User: A phenylalanine at the end of a helix marks this site on a DUF4261 domain-containing protein from Paenibacillus. My binder is a nanobody, numbered sequentially.

Target: MGQELVNQIDTTYSVELLFEEVPIVDVDKIAKDLFRNFGINIVLNNDDNEVVIITFTDYQVEIQEGVILNVQYIFNRSYSQVDNKRIAPALQQTWDFEKANETVCRAKYSCLLSDVFASQLDYRSRVELFNIVLLTILKNTNCIAVNWKSSQKISDPESFISRFENGEYLNGALNVRMFKLEQTNDEMIMDTVGLSGLGLPDIQCRFNNITSSEIASLLYGYGNYIFENGDIFEDGDSLDGTGEIQKWICKREMSLLNPKRVVLNIKPQK

Starting nanobody: EVQLVESGGGVVQPGGSLRLSCVASRIPSKLGYIAWYRQTPGNQRDWLATILFFGIANYADSVKGRFTVSRDNAKNTVYLQMNSLRPEDTALYYCRDSVPDYWGQGTLVTVSS

Predicted starting complex, target first:
Amino acid sequence: MGQELVNQIDTTYSVELLFEEVPIVDVDKIAKDLFRNFGINIVLNNDDNEVVIITFTDYQVEIQEGVILNVQYIFNRSYSQVDNKRIAPALQQTWDFEKANETVCRAKYSCLLSDVFASQLDYRSRVELFNIVLLTILKNTNCIAVNWKSSQKISDPESFISRFENGEYLNGALNVRMFKLEQTNDEMIMDTVGLSGLGLPDIQCRFNNITSSEIASLLYGYGNYIFENGDIFEDGDSLDGTGEIQKWICKREMSLLNPKRVVLNIKPQK
Amino acid sequence: EVQLVESGGGVVQPGGSLRLSCVASRIPSKLGYIAWYRQTPGNQRDWLATILFFGIANYADSVKGRFTVSRDNAKNTVYLQMNSLRPEDTALYYCRDSVPDYWGQGTLVTVSS
């Protein structure tokens, strides 16, 4: 059962935008910037003061034969108080935002951004559109942190923008987590998070006596490779290493960690 | 110091075709989100087409059906294929990468009867 399962595509993809002050969001300027910078046409439904529905007229999906819908995004402007319990796991696994704890402590308000009807898009286009919309929002607001629900990480808006502009399309959508295994001496487990909701396998490695930096390099490298090329690895395939271990063997398994999902488990090739 | 470089402009008769190219001047810079514009003397630049990194394209009504934008990521190049050219297509053609915001210097297209 678990060996032949593929991951289910998440029906919604969402982030929580964190603010120190009450957010002010100019949706008309966001629409203008989306067209000016990316040629993306939208129709706004802004009748509700709390929720903006953004319809992308150039992005169509067929949900069943003959039924075609436009992709939509929902931006919830009805901000809520920040819930530290909800954010803590992502903070613990955030490695590329040095001041994440300090910044999140200053956050008082959150807004939710979600896609709708986007799960039938090609997963690369889905992530691209989400990054473009998020980038445009971040450039037009005073957001101080982004909580990625799918990858369980916190992003610095300034770093996200800079890295996106340098071609790093997974700098928020993909995370690598690191855990010590309890009741084992020095055994570690690291995995990716963010690919399973796109219908791709994440990658998992249980190890000792290997540096975490070598494993991180391997997991980010092959996580990006899977995103670019799809779910192409089969059981027993050999992967080139990025450090002292030159070859790795993969096997499709259920994850050892939550969330339970199909992963590619990798081990050094003897 | 990254610059975009357009090429492929020239003189062509009405009904003819040209293919323009847009490349980044410095490797390893990757082309991001490329739009094509054109400009005639005394006028603002007119948007023609945009292509996203994963290949979704959008076009102005004035060129839809005659112009096609495409990209070859292996060559780090974006193309504008212009067919059924008309004298009113005579202009200086620019590519723009909106993330980050860079412009090329332009390539001249002349359609003369």

Reply: That is target Phe38, which shares the site with nonpolar Ile132 and Phe164 and charged Arg124 and Glu128. All structures and outcomes here are computed rather than measured, so they may be mistaken.

User: Quick check on F54L: gain, loss, or wash?

Reply: A predicted loss, so the start remains the parent, the design each step builds on. In CDR2, Leu54 keeps the contacts with target Arg124 and Glu128 but loses target Phe227, probably because it lacks the ring's reach.

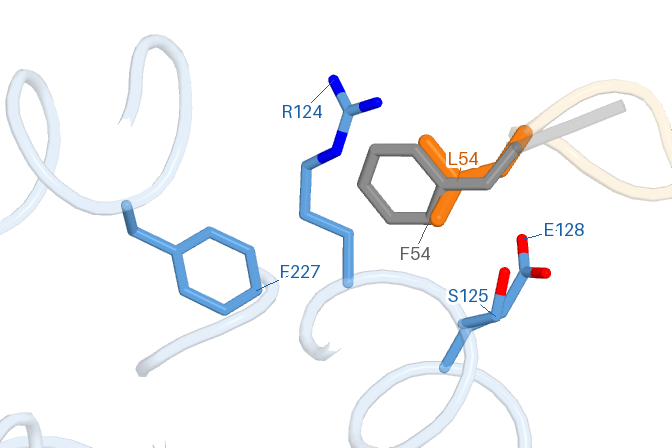
F54L is shown near target Arg124, Glu128 and Phe227, with the old side chain gray, the new one orange and target residues blue. The close-ups each come from a single predicted structure, whose polar contacts are dashed; only those that persist from model to model count as bonds in the text.

User: Is Y33M/F53I/V99M bad news for binding?

Reply: Yes, binding is predicted to weaken, and the parent stays. Binder positions 33 and 53 both lose target Tyr169, while binder Leu52 leaves target Phe38. In CDR3, Met99 keeps valine's partners. No single substitution can be blamed.

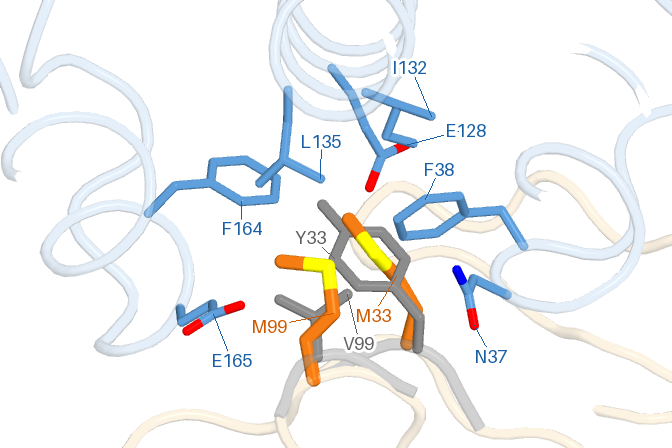
Y33M and V99M are shown with target Phe38, Ile132, Leu135 and Phe164.

User: Does F53R/I56L/A57T strengthen the binder's hold?

Reply: Yes, the modelled hold strengthens, and this becomes the parent. In CDR2, Arg53 keeps the backbone hydrogen bond to target Glu128 but loses target Tyr169. Binder Leu56 reaches target Ser125 as well as Tyr59, while binder Thr57 only grazes the surface. Binder Thr50 and Phe54 gain hydrogen bonds to target Phe38 and Ser125, respectively, suggesting a better-seated loop.

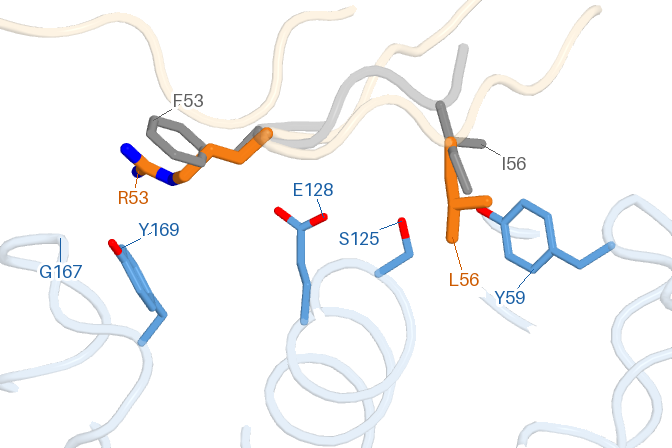
I56L and F53R are shown with target Tyr59, Ser125, Glu128 and Tyr169.

User: T50S/L52H/R96W: gain, loss, or wash?

Reply: A large predicted loss, so it is dropped. In the parent, binder Thr50 and Arg96 hydrogen-bond to the target backbone at Phe38 and Arg36, and binder Leu52 rests against target Ile132. The variant has no reliable placement, so its contacts cannot explain the result.

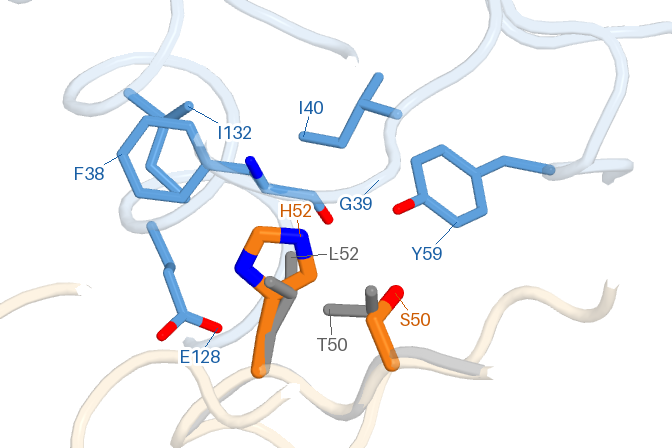
L52H and T50S are laid onto the parent's pose beside target Phe38, Gly39, Glu128 and Ile132.

User: Is Y33V bad news?

Reply: No, it is good news for predicted binding, and it carries forward. In CDR1, Tyr33 touches target Phe38, Glu128, Ile132 and Phe164, whereas valine keeps only Phe38. However, binder Arg53 gains a salt bridge with target Glu228, and binder Tyr37 bonds to the backbone of target Arg36. The smaller side chain may let the surrounding interface settle.

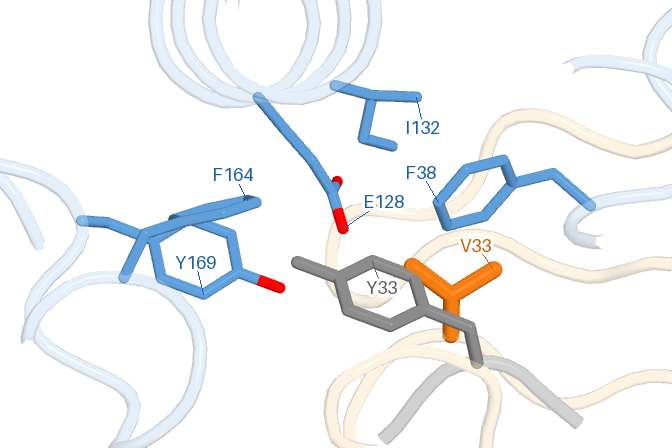
Y33V is shown with target Phe38, Glu128, Ile132 and Phe164.

User: Does R53L/F54Y/L56S tighten the grip?

Reply: No, computed binding gets much weaker, and the parent stands. Binder Leu53 cannot form the salt bridge with target Glu228, although binder Tyr54 hydrogen-bonds to that residue. Binder Ser56 only brushes target Tyr59 and Ser125, where leucine fits closely. The lost charge pairing and packing plausibly outweigh the new bond.

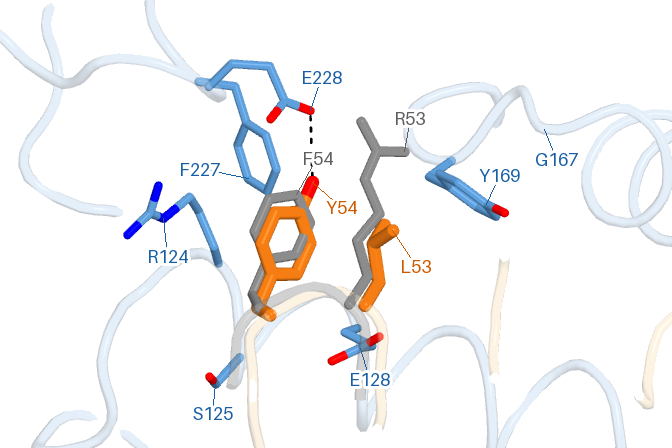
F54Y and R53L are shown with target Arg124, Tyr169, Phe227 and Glu228.

User: Quick check on G55N/L56W/V99L: gain, loss, or wash?

Reply: A predicted wash, so the parent is kept. Binder Trp56 spreads over target Gly39, Ile40, Asp58 and Tyr59, while binder Asn55 makes no lasting contact and Leu99 keeps valine's partners. Binder Thr50 and Phe54 lose their hydrogen bonds to target Phe38 and Ser125, perhaps cancelling what the larger ring adds.

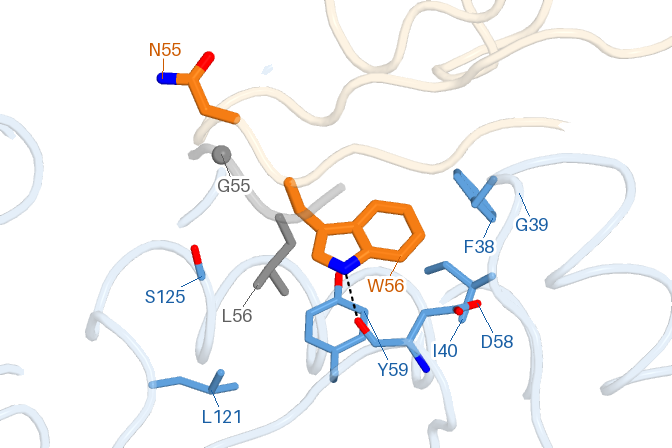
L56W and G55N are shown with target Gly39, Asp58, Tyr59 and Ser125.

User: Would T50I/R53K/V99T be bad news?

Reply: Yes, weaker binding is expected, and it is set aside. Binder Ile50 lacks the hydroxyl that bonds to the backbone of target Phe38. Binder Lys53 stays positive yet loses target Glu228, so arginine's shape may matter. The more polar binder Thr99 keeps target Phe38 but loses Phe164 and Glu165.

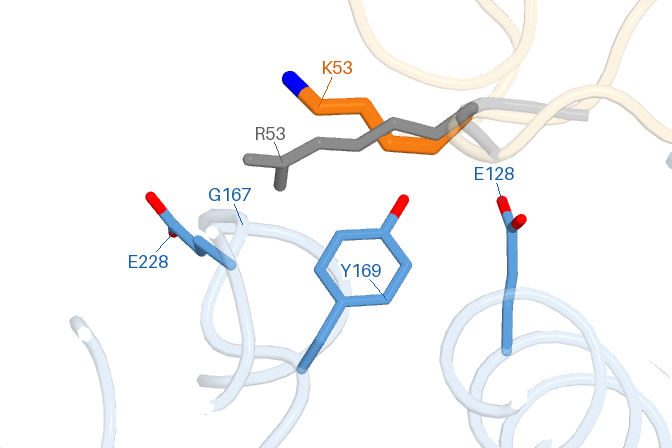
R53K is shown with target Glu128, Tyr169 and Glu228.

User: Does V33T/L52S/R96N strengthen the hold?

Reply: No, the predicted hold is far weaker, leaving the parent in place. Binder Thr33 still meets target Phe38. Binder Ser52 trades packing against target Glu128 and Ile132 for a hydrogen bond to Glu128. Binder Asn96, probably too short, loses arginine's bonds to target Arg36 and Asn37.

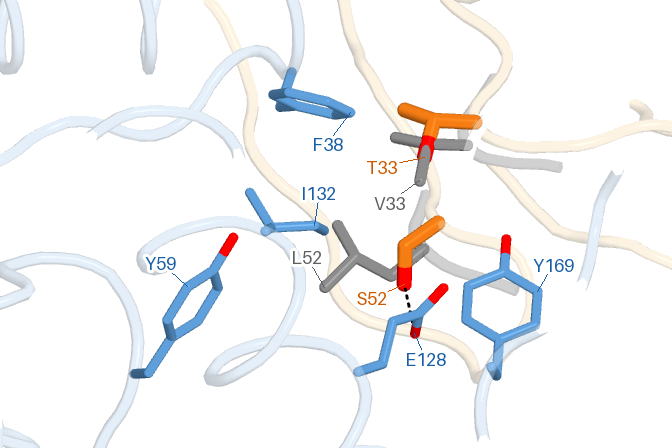
V33T and L52S are shown with target Phe38, Glu128 and Ile132.

User: V33I/F54D/L56P: gain, loss, or wash?

Reply: A large computed loss, and it is discarded. The binder shifts, with its Ile33 meeting target Glu128 and its Pro56 meeting target Asp58. Binder Asp54 bonds to target Ser125 but gives up the ring's packing on target Arg124, Glu128, Tyr169 and Phe227. A negative charge near Glu128 may also be unfavorable.

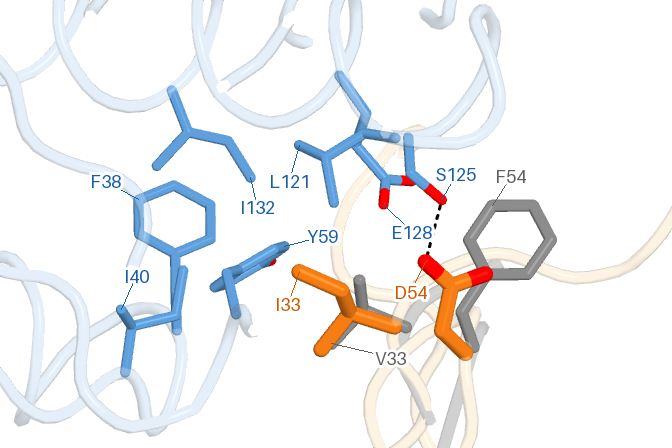
F54D and V33I are shown near target Phe38, Ser125 and Glu128, with the old binder laid onto the new pose.

User: Is N58S/V99L/P100R bad news for binding?

Reply: No, predicted binding improves, making this the parent. Binder Ser58 keeps the bond to target Gly39's backbone but lets go of target Tyr59. Binder Leu99 lies against target Phe38 and Phe164, and binder Arg100, like proline, touches target Glu165. Opposite charges may help there, but no salt bridge appears, and the contacts do not clearly explain the gain.

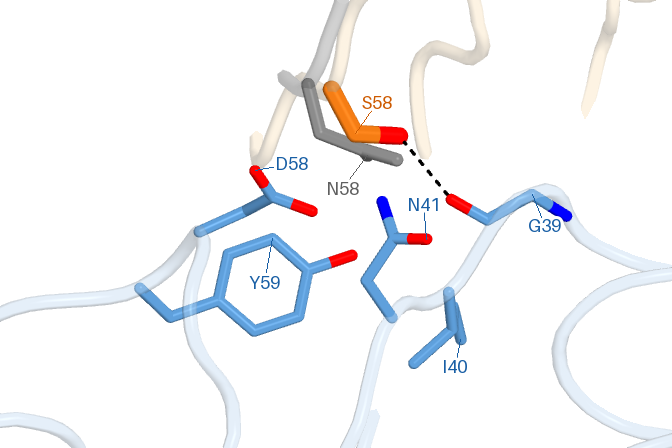
N58S is shown with target Gly39, Asp58 and Tyr59.

User: Does S98E strengthen binding?

Reply: No, modelled binding weakens, so serine stays. Binder Glu98 touches target Asn37 and Phe38 but loses serine's hydrogen bond to the Asn37 backbone. Binder Tyr37, Thr50 and Arg96 also lose their bonds to the target backbone, suggesting that the longer, charged side chain disturbs this whole stretch.

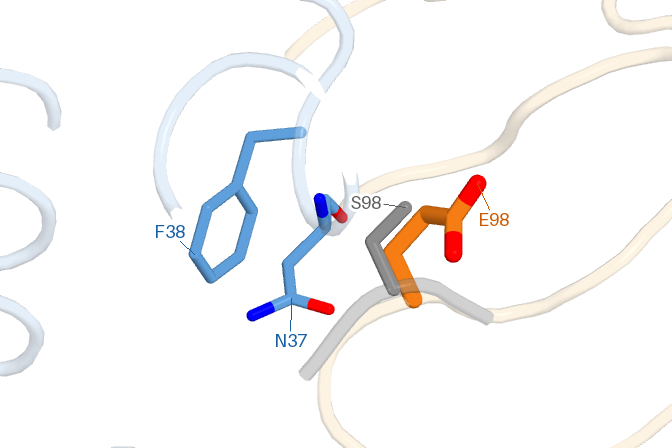
S98E is shown with target Asn37 and Phe38.

User: Quick check on V33Y/R53K/F54E: gain, loss, or wash?

Reply: A large predicted loss, and the parent is unchanged. Binder Tyr33 adds packing and a hydrogen bond to target Glu128, and binder Glu54 forms a salt bridge with target Arg124. Yet Glu54 loses target Tyr169 and Phe227, binder Lys53 loses target Glu228, and binder Tyr37 and Thr50 lose their bonds to the target backbone. The new contacts apparently cannot compensate.

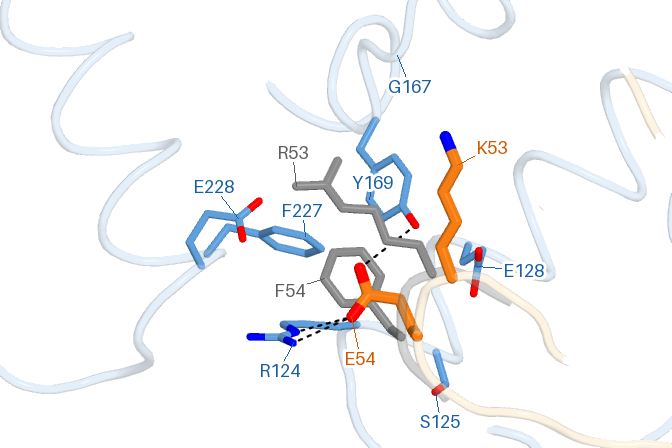
F54E and R53K are shown with target Arg124, Tyr169, Phe227 and Glu228.

User: Is T50V/L52H/S58G bad news?

Reply: Yes, expected binding is far weaker, and the step is not kept. Binder Val50 cannot supply threonine's bond to target Phe38's backbone. Binder His52 bonds there instead, but puts a polar ring against nonpolar target Ile132, possibly at a cost. Binder Gly58 loses target Gly39 and Asp58, and the bonds to target Arg36 disappear.

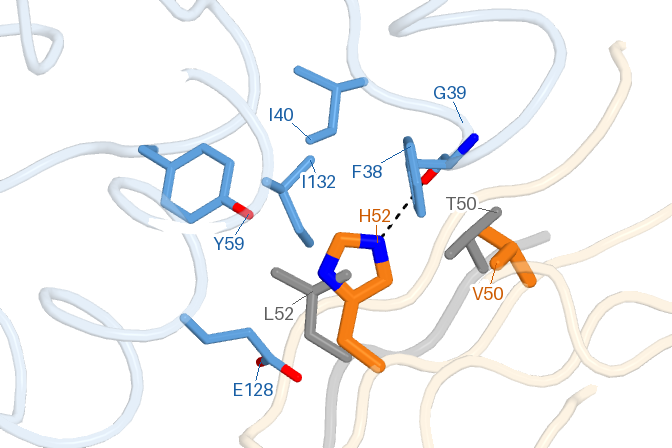
L52H and T50V are shown with target Phe38, Ile40, Glu128 and Ile132.

User: Which design comes out best overall?

Reply: The one carrying Y33V/F53R/I56L/A57T/N58S/V99L/P100R. It is predicted to bind far better than the start, with a confidently modelled interface.

Final nanobody: EVQLVESGGGVVQPGGSLRLSCVASRIPSKLGVIAWYRQTPGNQRDWLATILRFGLTSYADSVKGRFTVSRDNAKNTVYLQMNSLRPEDTALYYCRDSLRDYWGQGTLVTVSS

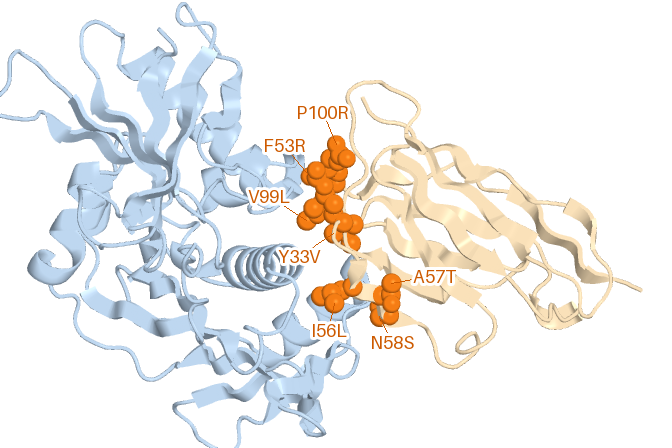
The whole complex shows the target in pale blue, the binder in pale orange and side chains that differ from the start as orange spheres.

User: What does this target want from a binder?

Reply: The predictions favor hydrogen bonds to the target backbone from Arg36 to Gly39, supplied by binder Tyr37, Thr50, Ser58, Arg96 and Ser98. Around these, they favor nonpolar packing: binder Leu52 on target Ile132, binder Leu56 on target Tyr59, and binder Leu99 on target Phe38 and Phe164. They also favor phenylalanine at binder position 54, reaching target Phe227, arginine at 53, paired with target Glu228, and compact valine over tyrosine at 33.

Single substitutions argue against leucine at binder position 54 and glutamate at 98. Combined steps argue, less directly, against acids at 54, polar residues at 52, and replacing Thr50, Arg53 or Arg96. Extra contacts tend not to improve predicted binding when they come at the expense of the bonds to the target backbone.